The binder covers a strongly acidic patch of strands and loops on a DUF4178 domain-containing protein from Mycobacterium. Aspartates and glutamates crowd this surface, interspersed with a few aromatic and basic side chains. The binder is an antibody Fv, and all structures and effects described here come from computation, not from experiment.

Target sequence: MRGSVTFREGPFVWWEHLLEGGDQPIWFSVEEDDGRLELAMWITRKDVPLRPGDPYVVDGAMFHETERGRASYTTEGTTGLPAGGEMEFVDCTNEDETVLLSFERWAPDMPWEVSTGKAVSPGELTVYAAPPPSPA

Starting binder: VH: QVQLQQSAAELARPGASVKMSCKASGYTFTDYAMHWIKQRPGQGLEWIGYISPDNGNTEYNQKFRDKTTLTADKSSSTAYMQLSSLTSEDSAVYYCARKLIFRSFLYYWGQGTLVTVSA VL: QAVVTQESALTTSPGETVTLTCRSSTGAVGEDYYANWVQEKPDHLFTGLIGGTSNRLPGVPARFSGSLIGDKAALTITGAQTEDEAIYFCALYTKRVRVFGGGTKLTVL

This is the structural model for those sequences.
């Protein structure tokens, strides 16, 4: 795990962890809800020139927005992101909830970054990431 | 498409028990908790609790802890709610519901099961 | 334990703007809770409208919007239509706590 981002929005906290992958960086998101871990794997899509508000068609699939908002964040390790600040996000899914699409802007003067993702089962954890870091 | 199909209406006598079902389709049943909600006429909605079908874990609103039992059958993708020791206060419509992916609010709702308790 | 309060009934006319409110007896929406708005039409037809206090859910008409007014959640219908006659429930929630209001019956005449 090369780096991490901690997000805060109101009463909610969640994490994204940057993993060393083969040919491209992989992000791993972690959130707890209903006593369960909600996990997803993400790939940055520099090939997708969409912005929030465009028609969301990626890889031949249609997506719709599920949430947009702002969160404060802090970073650890090597992420290529600012050390902390306020970020904006727009989250989307396709009709059957099998693929995720996300837009993130890490500062007002930065471009939107586009990612696609999918939910990860607990059995896949040992392939992609260590457990979330403890306070050290 | 996510669908939650609930069992037919129930007519029961005071002191009896009823068990209703919620069959899920269009998604992986074990990936989401199933929530249950009570609606009495003119009384609004009350959250009863949830079951995680993956591991069987439950959480109940304290008001309903001694009234309800939530179970799930992974092989049939069906969640169940049993109400015990029925009284007239249990006459209501009961809904199963599921949250939207990675969100904390209920989005997908079943059509409801009417329970009528009469002497 | 929190009690969630909504107006019991409101009346509006087609084309008018109407705002429904939702408050907690404990805590504040935005700081302590998110709000979820759900519409109930006849035959127990429930449709989610707003989640995360202000996020319009998939398929919801643009005339519906969610916001904060002070420490309350608000649902605004801009240009109400006769089909908007329904009962509107607010749920205030965290990851572990979920409390519904009594609902607001909206009449559109």
């Amino acid at each position: 795990m090369r780096g991490s981002v901690t997000f805060r929005e109101g009463p909610f906290v969640w994490w994204e962890h940057l993993l060393e992958g083969g040919d491209q960086p992989i992000w791993f998101s972690v959130e707890e809800d209903d006593g369960r871990l909600e996990l997803a794997m993400w790939i940055t899509r520099k090939d997708v020139p969409l912005r929030p508000g465009d028609p969301y068609v990626v890889d031949g699939a249609m997506f719709h927005e599920t949430e947009r908002g702002r969160a404060s964040y802090t970073t650890e390790g090597t992420t290529g992101l600012p050390a902390g600040g306020e970020m904006e996000f727009v989250d989307c899914t396709n009709e059957d909830e099998t693929v995720l699409l996300s837009f993130e802007r890490w500062a007002p003067d930065m471009p939107w970054e586009v990612s696609t993702g999918k939910a990860v089962s607990p059995g896949e954890l040992t392939v992609y990431a260590a457990p979330p870091p403890s306070p050290a | 498409q996510v669908q939650l199909q609930q069992s037919a209406a129930e007519l029961a006598r005071p002191g009896a028990s009823v068990k209703m079902s919620c069959k899920a389709s269009g998604y992986t049943f074990t990936d989401y908790a199933m929530h249950w909600i009570k609606q009495r006429p003119g009384q609004g909605l009350e959250w009863i609790g949830y079951i995680s079908p993956d591991n069987g874990n439950t959480e109940y609103n304290q008001k309903f802890r001694d009234k309800t039992t939530l179970t799930a059958d992974k092989s049939s993708s069906t969640a169940y709610m049993q109400l015990s020791s029925l009284t007239s206060e249990d006459s209501a419509v009961y809904y199963c519901a599921r949250k939207l992916i990675f969100r904390s609010f209920l989005y997908y709702w079943g059509q409801g099961t009417l329970v009528t308790v009469s002497a | 334990q929190a009690v969630v309060t909504q107006e019991s009934a409101l009346t509006t006319s087609p084309g008018e703007t109407v705002t429904l409110t939702c408050r907690s007896s404990t805590g504040a929406v935005g700081e302590d809770y998110y709000a979820n708005w759900v519409q109930e039409k006849p035959d127990h037809l429930f449709t989610g409208l707003i989640g995360g206090t202000s996020n319009r859910l998939p398929g919801v008409p643009a005339r519906f919007s969610g916001s904060l007014i002070g420490d309350k959640a608000a649902l605004t219908i801009t240009g109400a239509q006769t089909e908007d006659e329904a009962i509107y429930f607010c749920a205030l929630y965290t990851k572990r706590v979920r409390v519904f209001g009594g609902g607001t019956k909206l009449t559109v005449l």

Heavy-chain residues carry the prefix H:, light-chain residues L:, and target residues none. Numbering runs sequentially along each chain and follows no antibody scheme. Each step is built on and compared with the reference, the best design so far.

Step 1 is H:Y32L + H:K99N. H:Y32 in CDR-H1 grazes R36 and E97, while H:K99 in CDR-H3 forms salt bridges with D33 and D34. The pair is predicted to weaken binding, and the variant has no reliable placement on the target. Removing a positive charge beside two aspartates is a plausible cause, though the lost tyrosine may also matter.

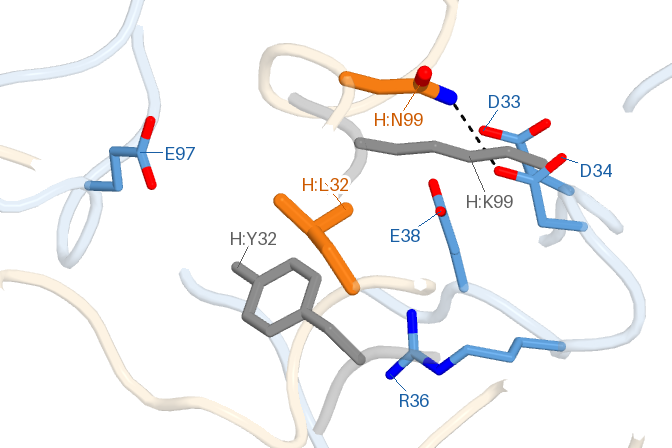
H:Y32L + H:K99N near D33, D34, R36 and E97, with old side chains in gray, new ones in orange and target residues in blue. In every panel, a dashed line is a polar contact in that particular model; some don't hold up in repeat predictions, and the text doesn't count them.

Step 2 tries H:A33K + L:K95L. H:A33 rests against D34, and L:K95 in CDR-L3 lies along F12 and E32. Predicted affinity falls, with no clear binding arrangement. Although lysine complements D34 in charge, it may not fit in an alanine's space, and the other substitution takes a positive charge away from E32.

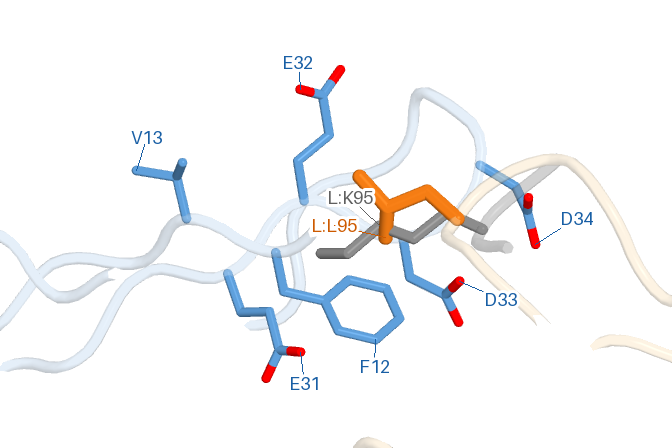
L:K95L beside F12, E31, E32 and D33.

In step 3, H:L100N replaces a CDR-H3 leucine that sits against T66. This is predicted to destabilize the complex, and the pose becomes uncertain. Asparagine is similar in size but polar, which suggests that this spot favors a nonpolar contact with the threonine.

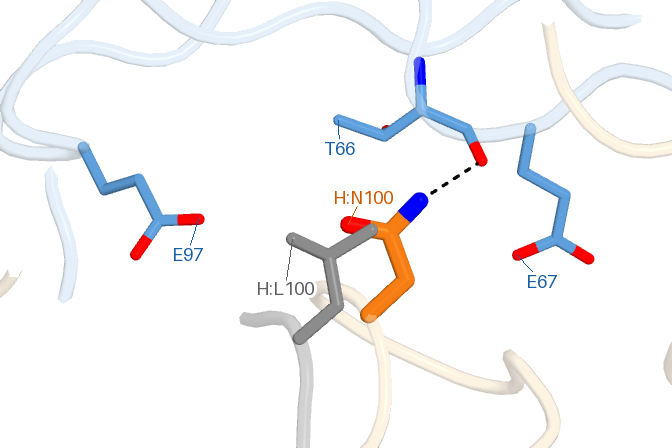
H:L100N with T66, E67 and E97.

Step 4, H:A33G + H:K99E, changes the alanine touching D34 and the lysine paired with D33 and D34. Predicted affinity decreases, and no dependable pose emerges. A glutamate would be expected to repel both aspartates, while glycine gives up a small packing surface. Their separate costs are unknown.

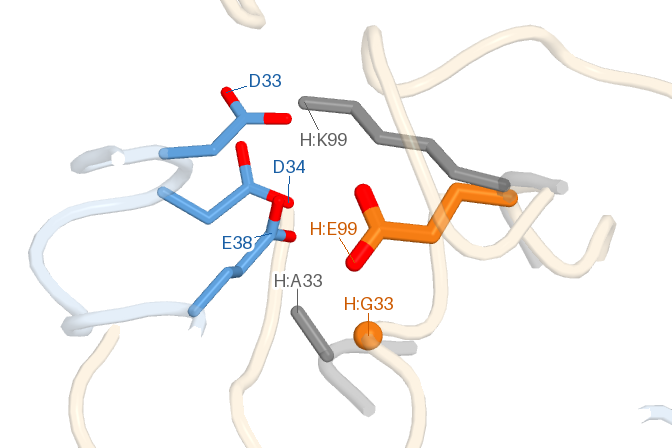
H:A33G + H:K99E in a superimposed view with D33, D34 and E38.

Step 5 makes H:I101V + H:F102T in CDR-H3. The isoleucine has no consistent contact with the target, and the phenylalanine only brushes E31 and E38. The pair is predicted to strengthen binding and becomes the reference. H:V101 now packs against T66 and E67, H:T102 nestles among F12, E31 and D33, and H:Y50 gains contact with G35. Smaller side chains may let the loop settle closer, and a hydroxyl suits acidic neighbors better than a phenyl ring does.

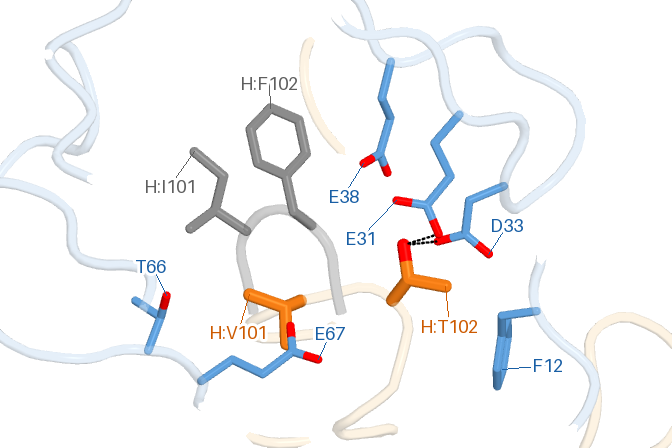
H:I101V + H:F102T in a superimposed view with F12, E31, D33, E38, T66 and E67.

Step 6 combines H:R103I + L:P58V. In the reference, H:R103 forms salt bridges with E9, E31 and E67 and leans on F12 and W14, while L:P58 in CDR-L2 touches H64. Predicted affinity falls sharply, leaving no trustworthy pose. Isoleucine cannot pair with the glutamates, a likely explanation, although the proline change could contribute.

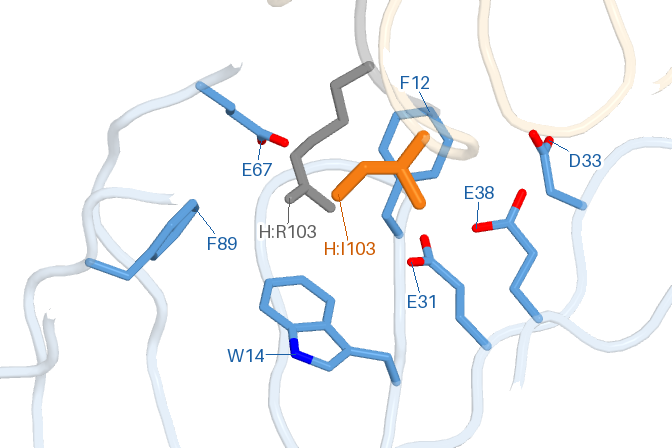
H:R103I in a superimposed view with F12, W14, E31 and E67.

Step 7 is H:K99G + L:N55H. The lysine bridges D33 and D34, and L:N55 in CDR-L2 contacts E67 and hydrogen-bonds to the backbone of R68. The combination is predicted to diminish binding greatly, and its position on the target is unresolved. Glycine offers the aspartates no charge, and a histidine ring may not reproduce the asparagine's hydrogen bond.

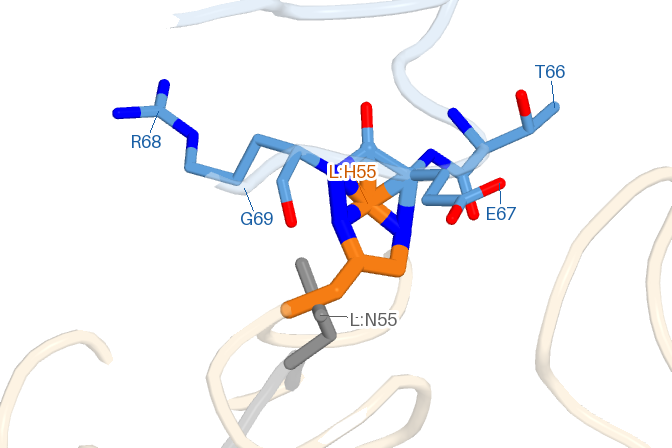
L:N55H next to T66, E67, R68 and G69.

Step 8 introduces H:D54E + L:Y34W. H:D54 in CDR-H2 lies against R36 and forms a salt bridge with it. L:Y34 in CDR-L1 covers E9, G10, P11 and F12 and hydrogen-bonds to the side chain and backbone of E9. Predicted affinity rises, and both substitutions are carried forward. H:E54 keeps the salt bridge but not the packing, L:W34 covers the same stretch without the hydrogen bonds, and H:S52 loses a hydrogen bond to the D34 backbone. These contacts do not explain the gain, though the broader indole ring may cover the turn better.

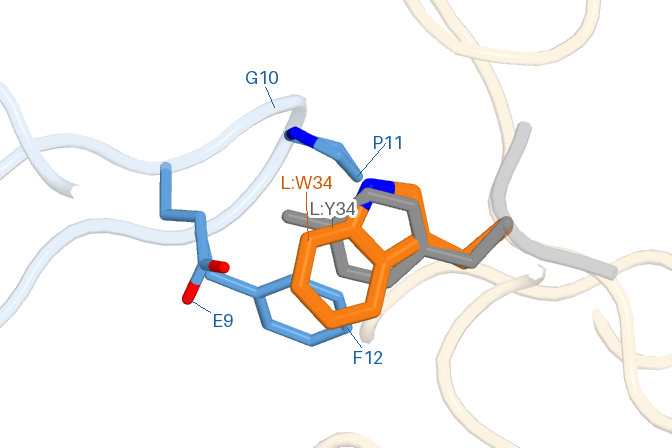
L:Y34W against E9, G10, P11 and F12.

In step 9, H:D31W alters a CDR-H1 residue that hydrogen-bonds to R36 through its own backbone. The substitution is predicted to boost binding and joins the reference. The backbone bond survives, the tryptophan reaches A119, and H:E54 now packs against R36. The benefit probably comes from added nonpolar contact, perhaps helped by removing a negative charge facing an acidic target.

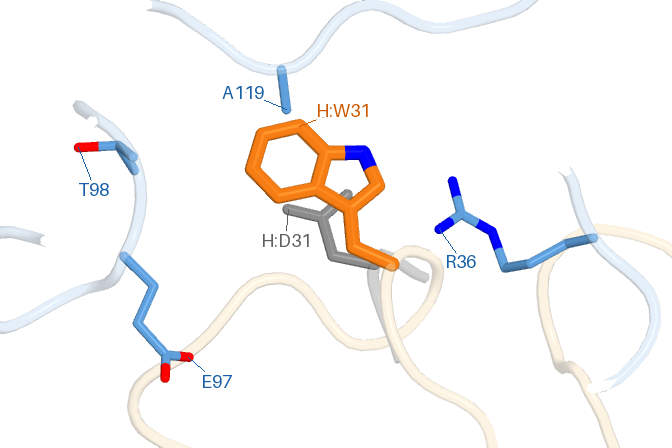
H:D31W with R36, E97, T98 and A119.

Step 10 tests H:S52Y + L:P58E. The serine has only glancing contact with D34 and R36, and the proline rests on H64. This pair is predicted to destabilize the complex severely, and no convincing pose is found. Tyrosine may crowd the loop around D34, while glutamate trades a rigid nonpolar ring for more negative charge. Either could be responsible.

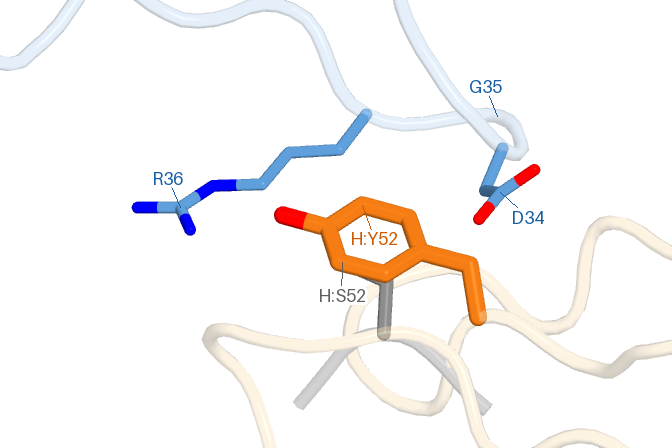
H:S52Y near D34, G35 and R36.

Step 11, L:N55Q + L:P58G, changes the CDR-L2 asparagine that meets E67 and the R68 backbone, along with the proline on H64. Predicted affinity decreases steeply, and the binder's placement is again unclear. Glutamine's extra carbon may push the amide out of register, and glycine may loosen the loop as well as lose the H64 contact.

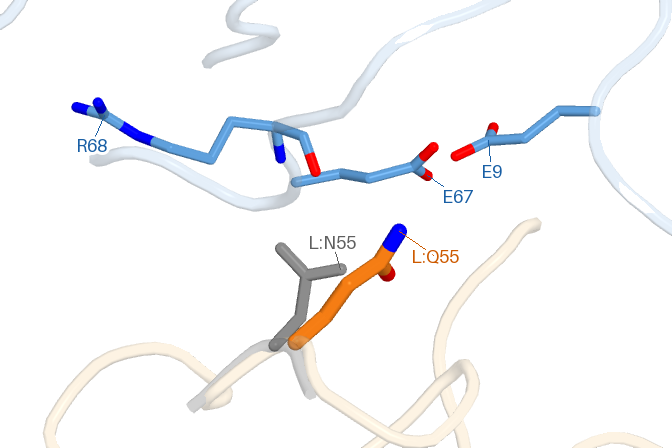
L:N55Q in a superimposed view with E9, E67 and R68.

Step 12 is H:Y50G + H:Y108I. H:Y50 in CDR-H2 lies over D34 and G35 and hydrogen-bonds to the G35 backbone, whereas H:Y108 in CDR-H3 just skims E97. The pair is predicted to weaken binding greatly. Neither new residue holds a lasting contact, H:H35 loses its hydrogen bond to D34, and the acidic H:E59 ends up near that aspartate. H:K99 gains a salt bridge to E38, and H:T102 shifts its hydrogen bond from E38 to E31 while losing its packing there. The pattern suggests that the H:Y50 ring helps seat the target's loop, although its removal is not tested alone.

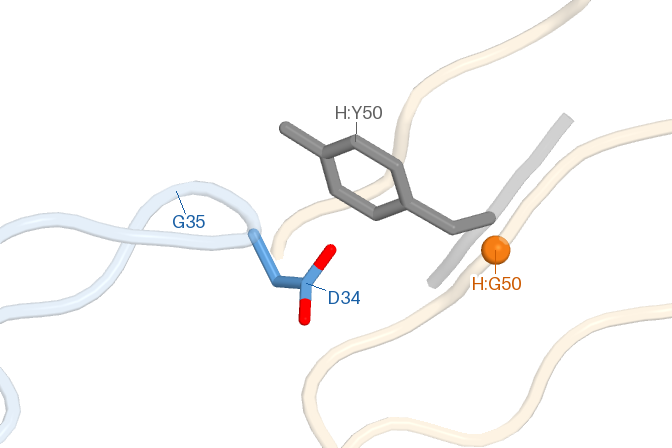
H:Y50G beside D34 and G35.

Step 13 makes H:G26F at a CDR-H1 glycine in marginal contact with D96. Predicted affinity is essentially unchanged, so the reference keeps its glycine. The phenylalanine finds no steady partner, presumably because it sits too far out on the rim.

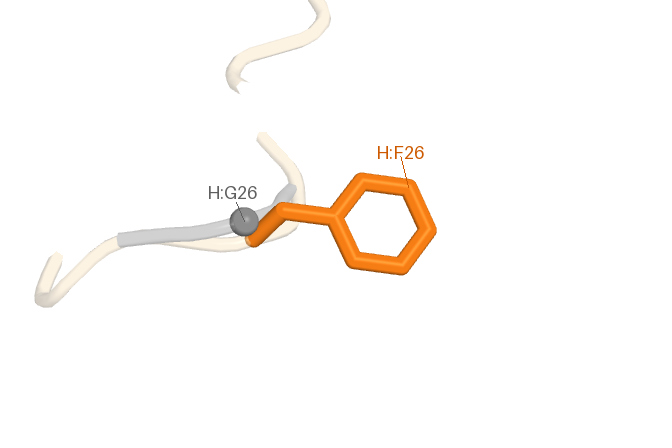
H:G26F, with no target residue near enough to be drawn.

In step 14, H:V101Y replaces the valine that sits against T66 and E67. Predicted affinity falls. The tyrosine touches the same residues, but H:T102 loses its packing against F12 and H:R103 its packing against E67. A large ring here seems to nudge its CDR-H3 neighbors out of place.

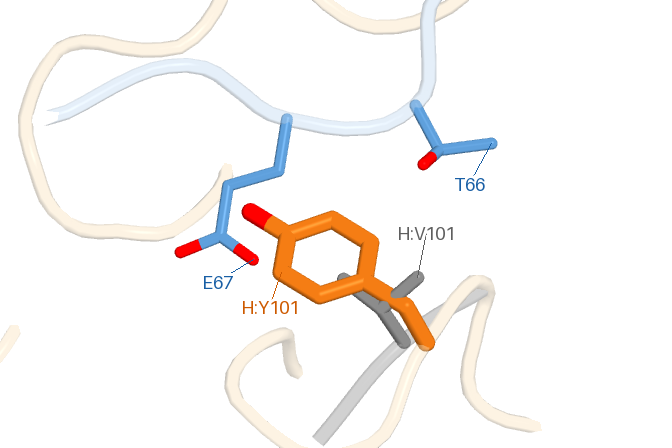
H:V101Y against T66 and E67.

Step 15 pairs H:G26N + H:H35N. The glycine is at the fringe near D96, and the histidine hydrogen-bonds to D34. Together they are predicted to diminish binding. H:N26 still only grazes D96, and H:N35 makes no consistent contact. Since H:G26 tolerates phenylalanine, the likelier cause is that asparagine is too short to reach D34 as the histidine does.

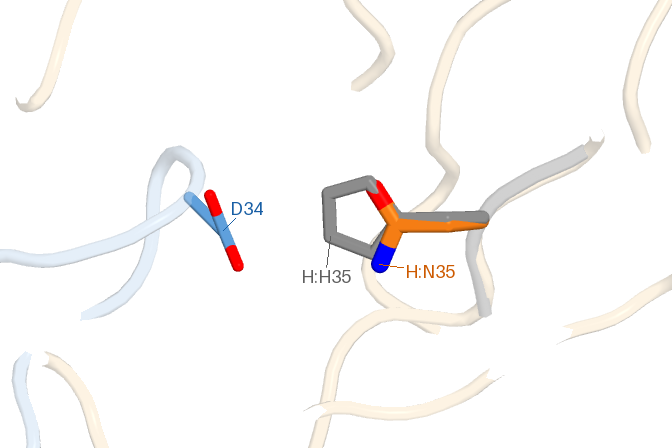
H:H35N with D34.

Step 16 is H:R103W, at the arginine that pairs with E9, E31 and E67 and packs against F12, W14 and E67. Predicted affinity decreases dramatically, and no well-defined pose remains. Tryptophan could in principle stack with the aromatic residues, but like isoleucine it brings no charge to the glutamates. That shared lack points to the charge as a central requirement.

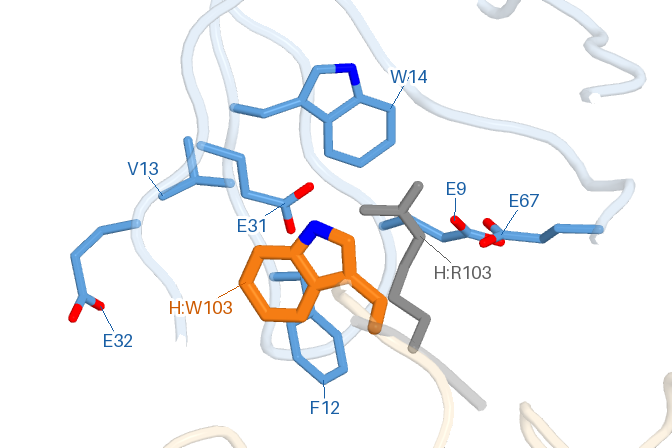
H:R103W in a superimposed view with E9, F12, W14, E31 and E67.

Step 17, H:K99R, swaps the lysine bridging D33 and D34 for the other strongly basic residue. It is predicted to weaken binding greatly. The arginine pairs with D34 alone, H:T102 switches its hydrogen bond from E38 to E31, and H:R103 loses both its salt bridge to E31 and its contact with F12. Charge alone is evidently not enough here, and the bulkier guanidinium group probably disturbs the surrounding network.

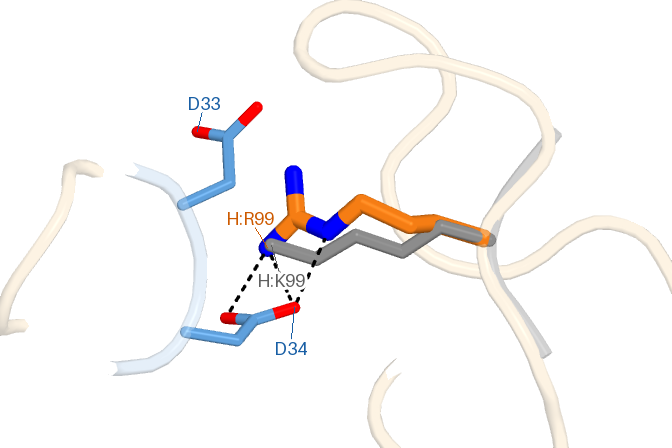
H:K99R beside D33 and D34.

The best design overall is the reference from step 9, carrying H:D31W + H:D54E + H:I101V + H:F102T + L:Y34W. Its predicted affinity is far higher than that of the starting binder, though the modelled interface is only moderately certain.

Final binder: VH: QVQLQQSAAELARPGASVKMSCKASGYTFTWYAMHWIKQRPGQGLEWIGYISPENGNTEYNQKFRDKTTLTADKSSSTAYMQLSSLTSEDSAVYYCARKLVTRSFLYYWGQGTLVTVSA VL: QAVVTQESALTTSPGETVTLTCRSSTGAVGEDYWANWVQEKPDHLFTGLIGGTSNRLPGVPARFSGSLIGDKAALTITGAQTEDEAIYFCALYTKRVRVFGGGTKLTVL

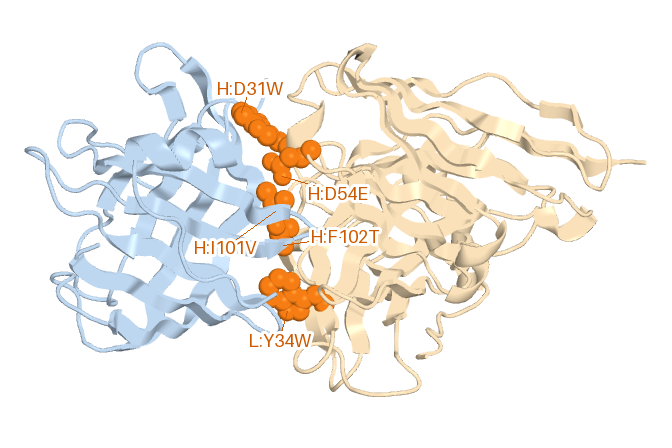
The whole final complex, with the target in pale blue, the binder in pale orange and side chains that differ from the start as orange spheres.

For this target, the predictions favor precisely placed positive charges in CDR-H3: lysine specifically at H:99 for D33 and D34, and arginine at H:103 for E9, E31 and E67. Between them, they favor a nonpolar leucine at H:100 against T66, followed by the compact pair H:V101 and H:T102, with the threonine hydrogen-bonding to D33 and E38.

Around this core, tryptophan at H:31 is favored for reaching A119, and the pairing of H:E54 at R36 with L:W34 over E9 to F12 is also predicted to help. H:A33, H:H35 and H:Y50 around D34, L:K95 by F12 and E32, and L:N55 and L:P58 along H64 to R68 appear worth keeping, though each is changed only alongside another substitution. The predictions argue against removing either central charge, swapping H:K99 for arginine, making H:100 polar or putting a large ring at H:101, and they show no gain from added bulk at the peripheral H:26.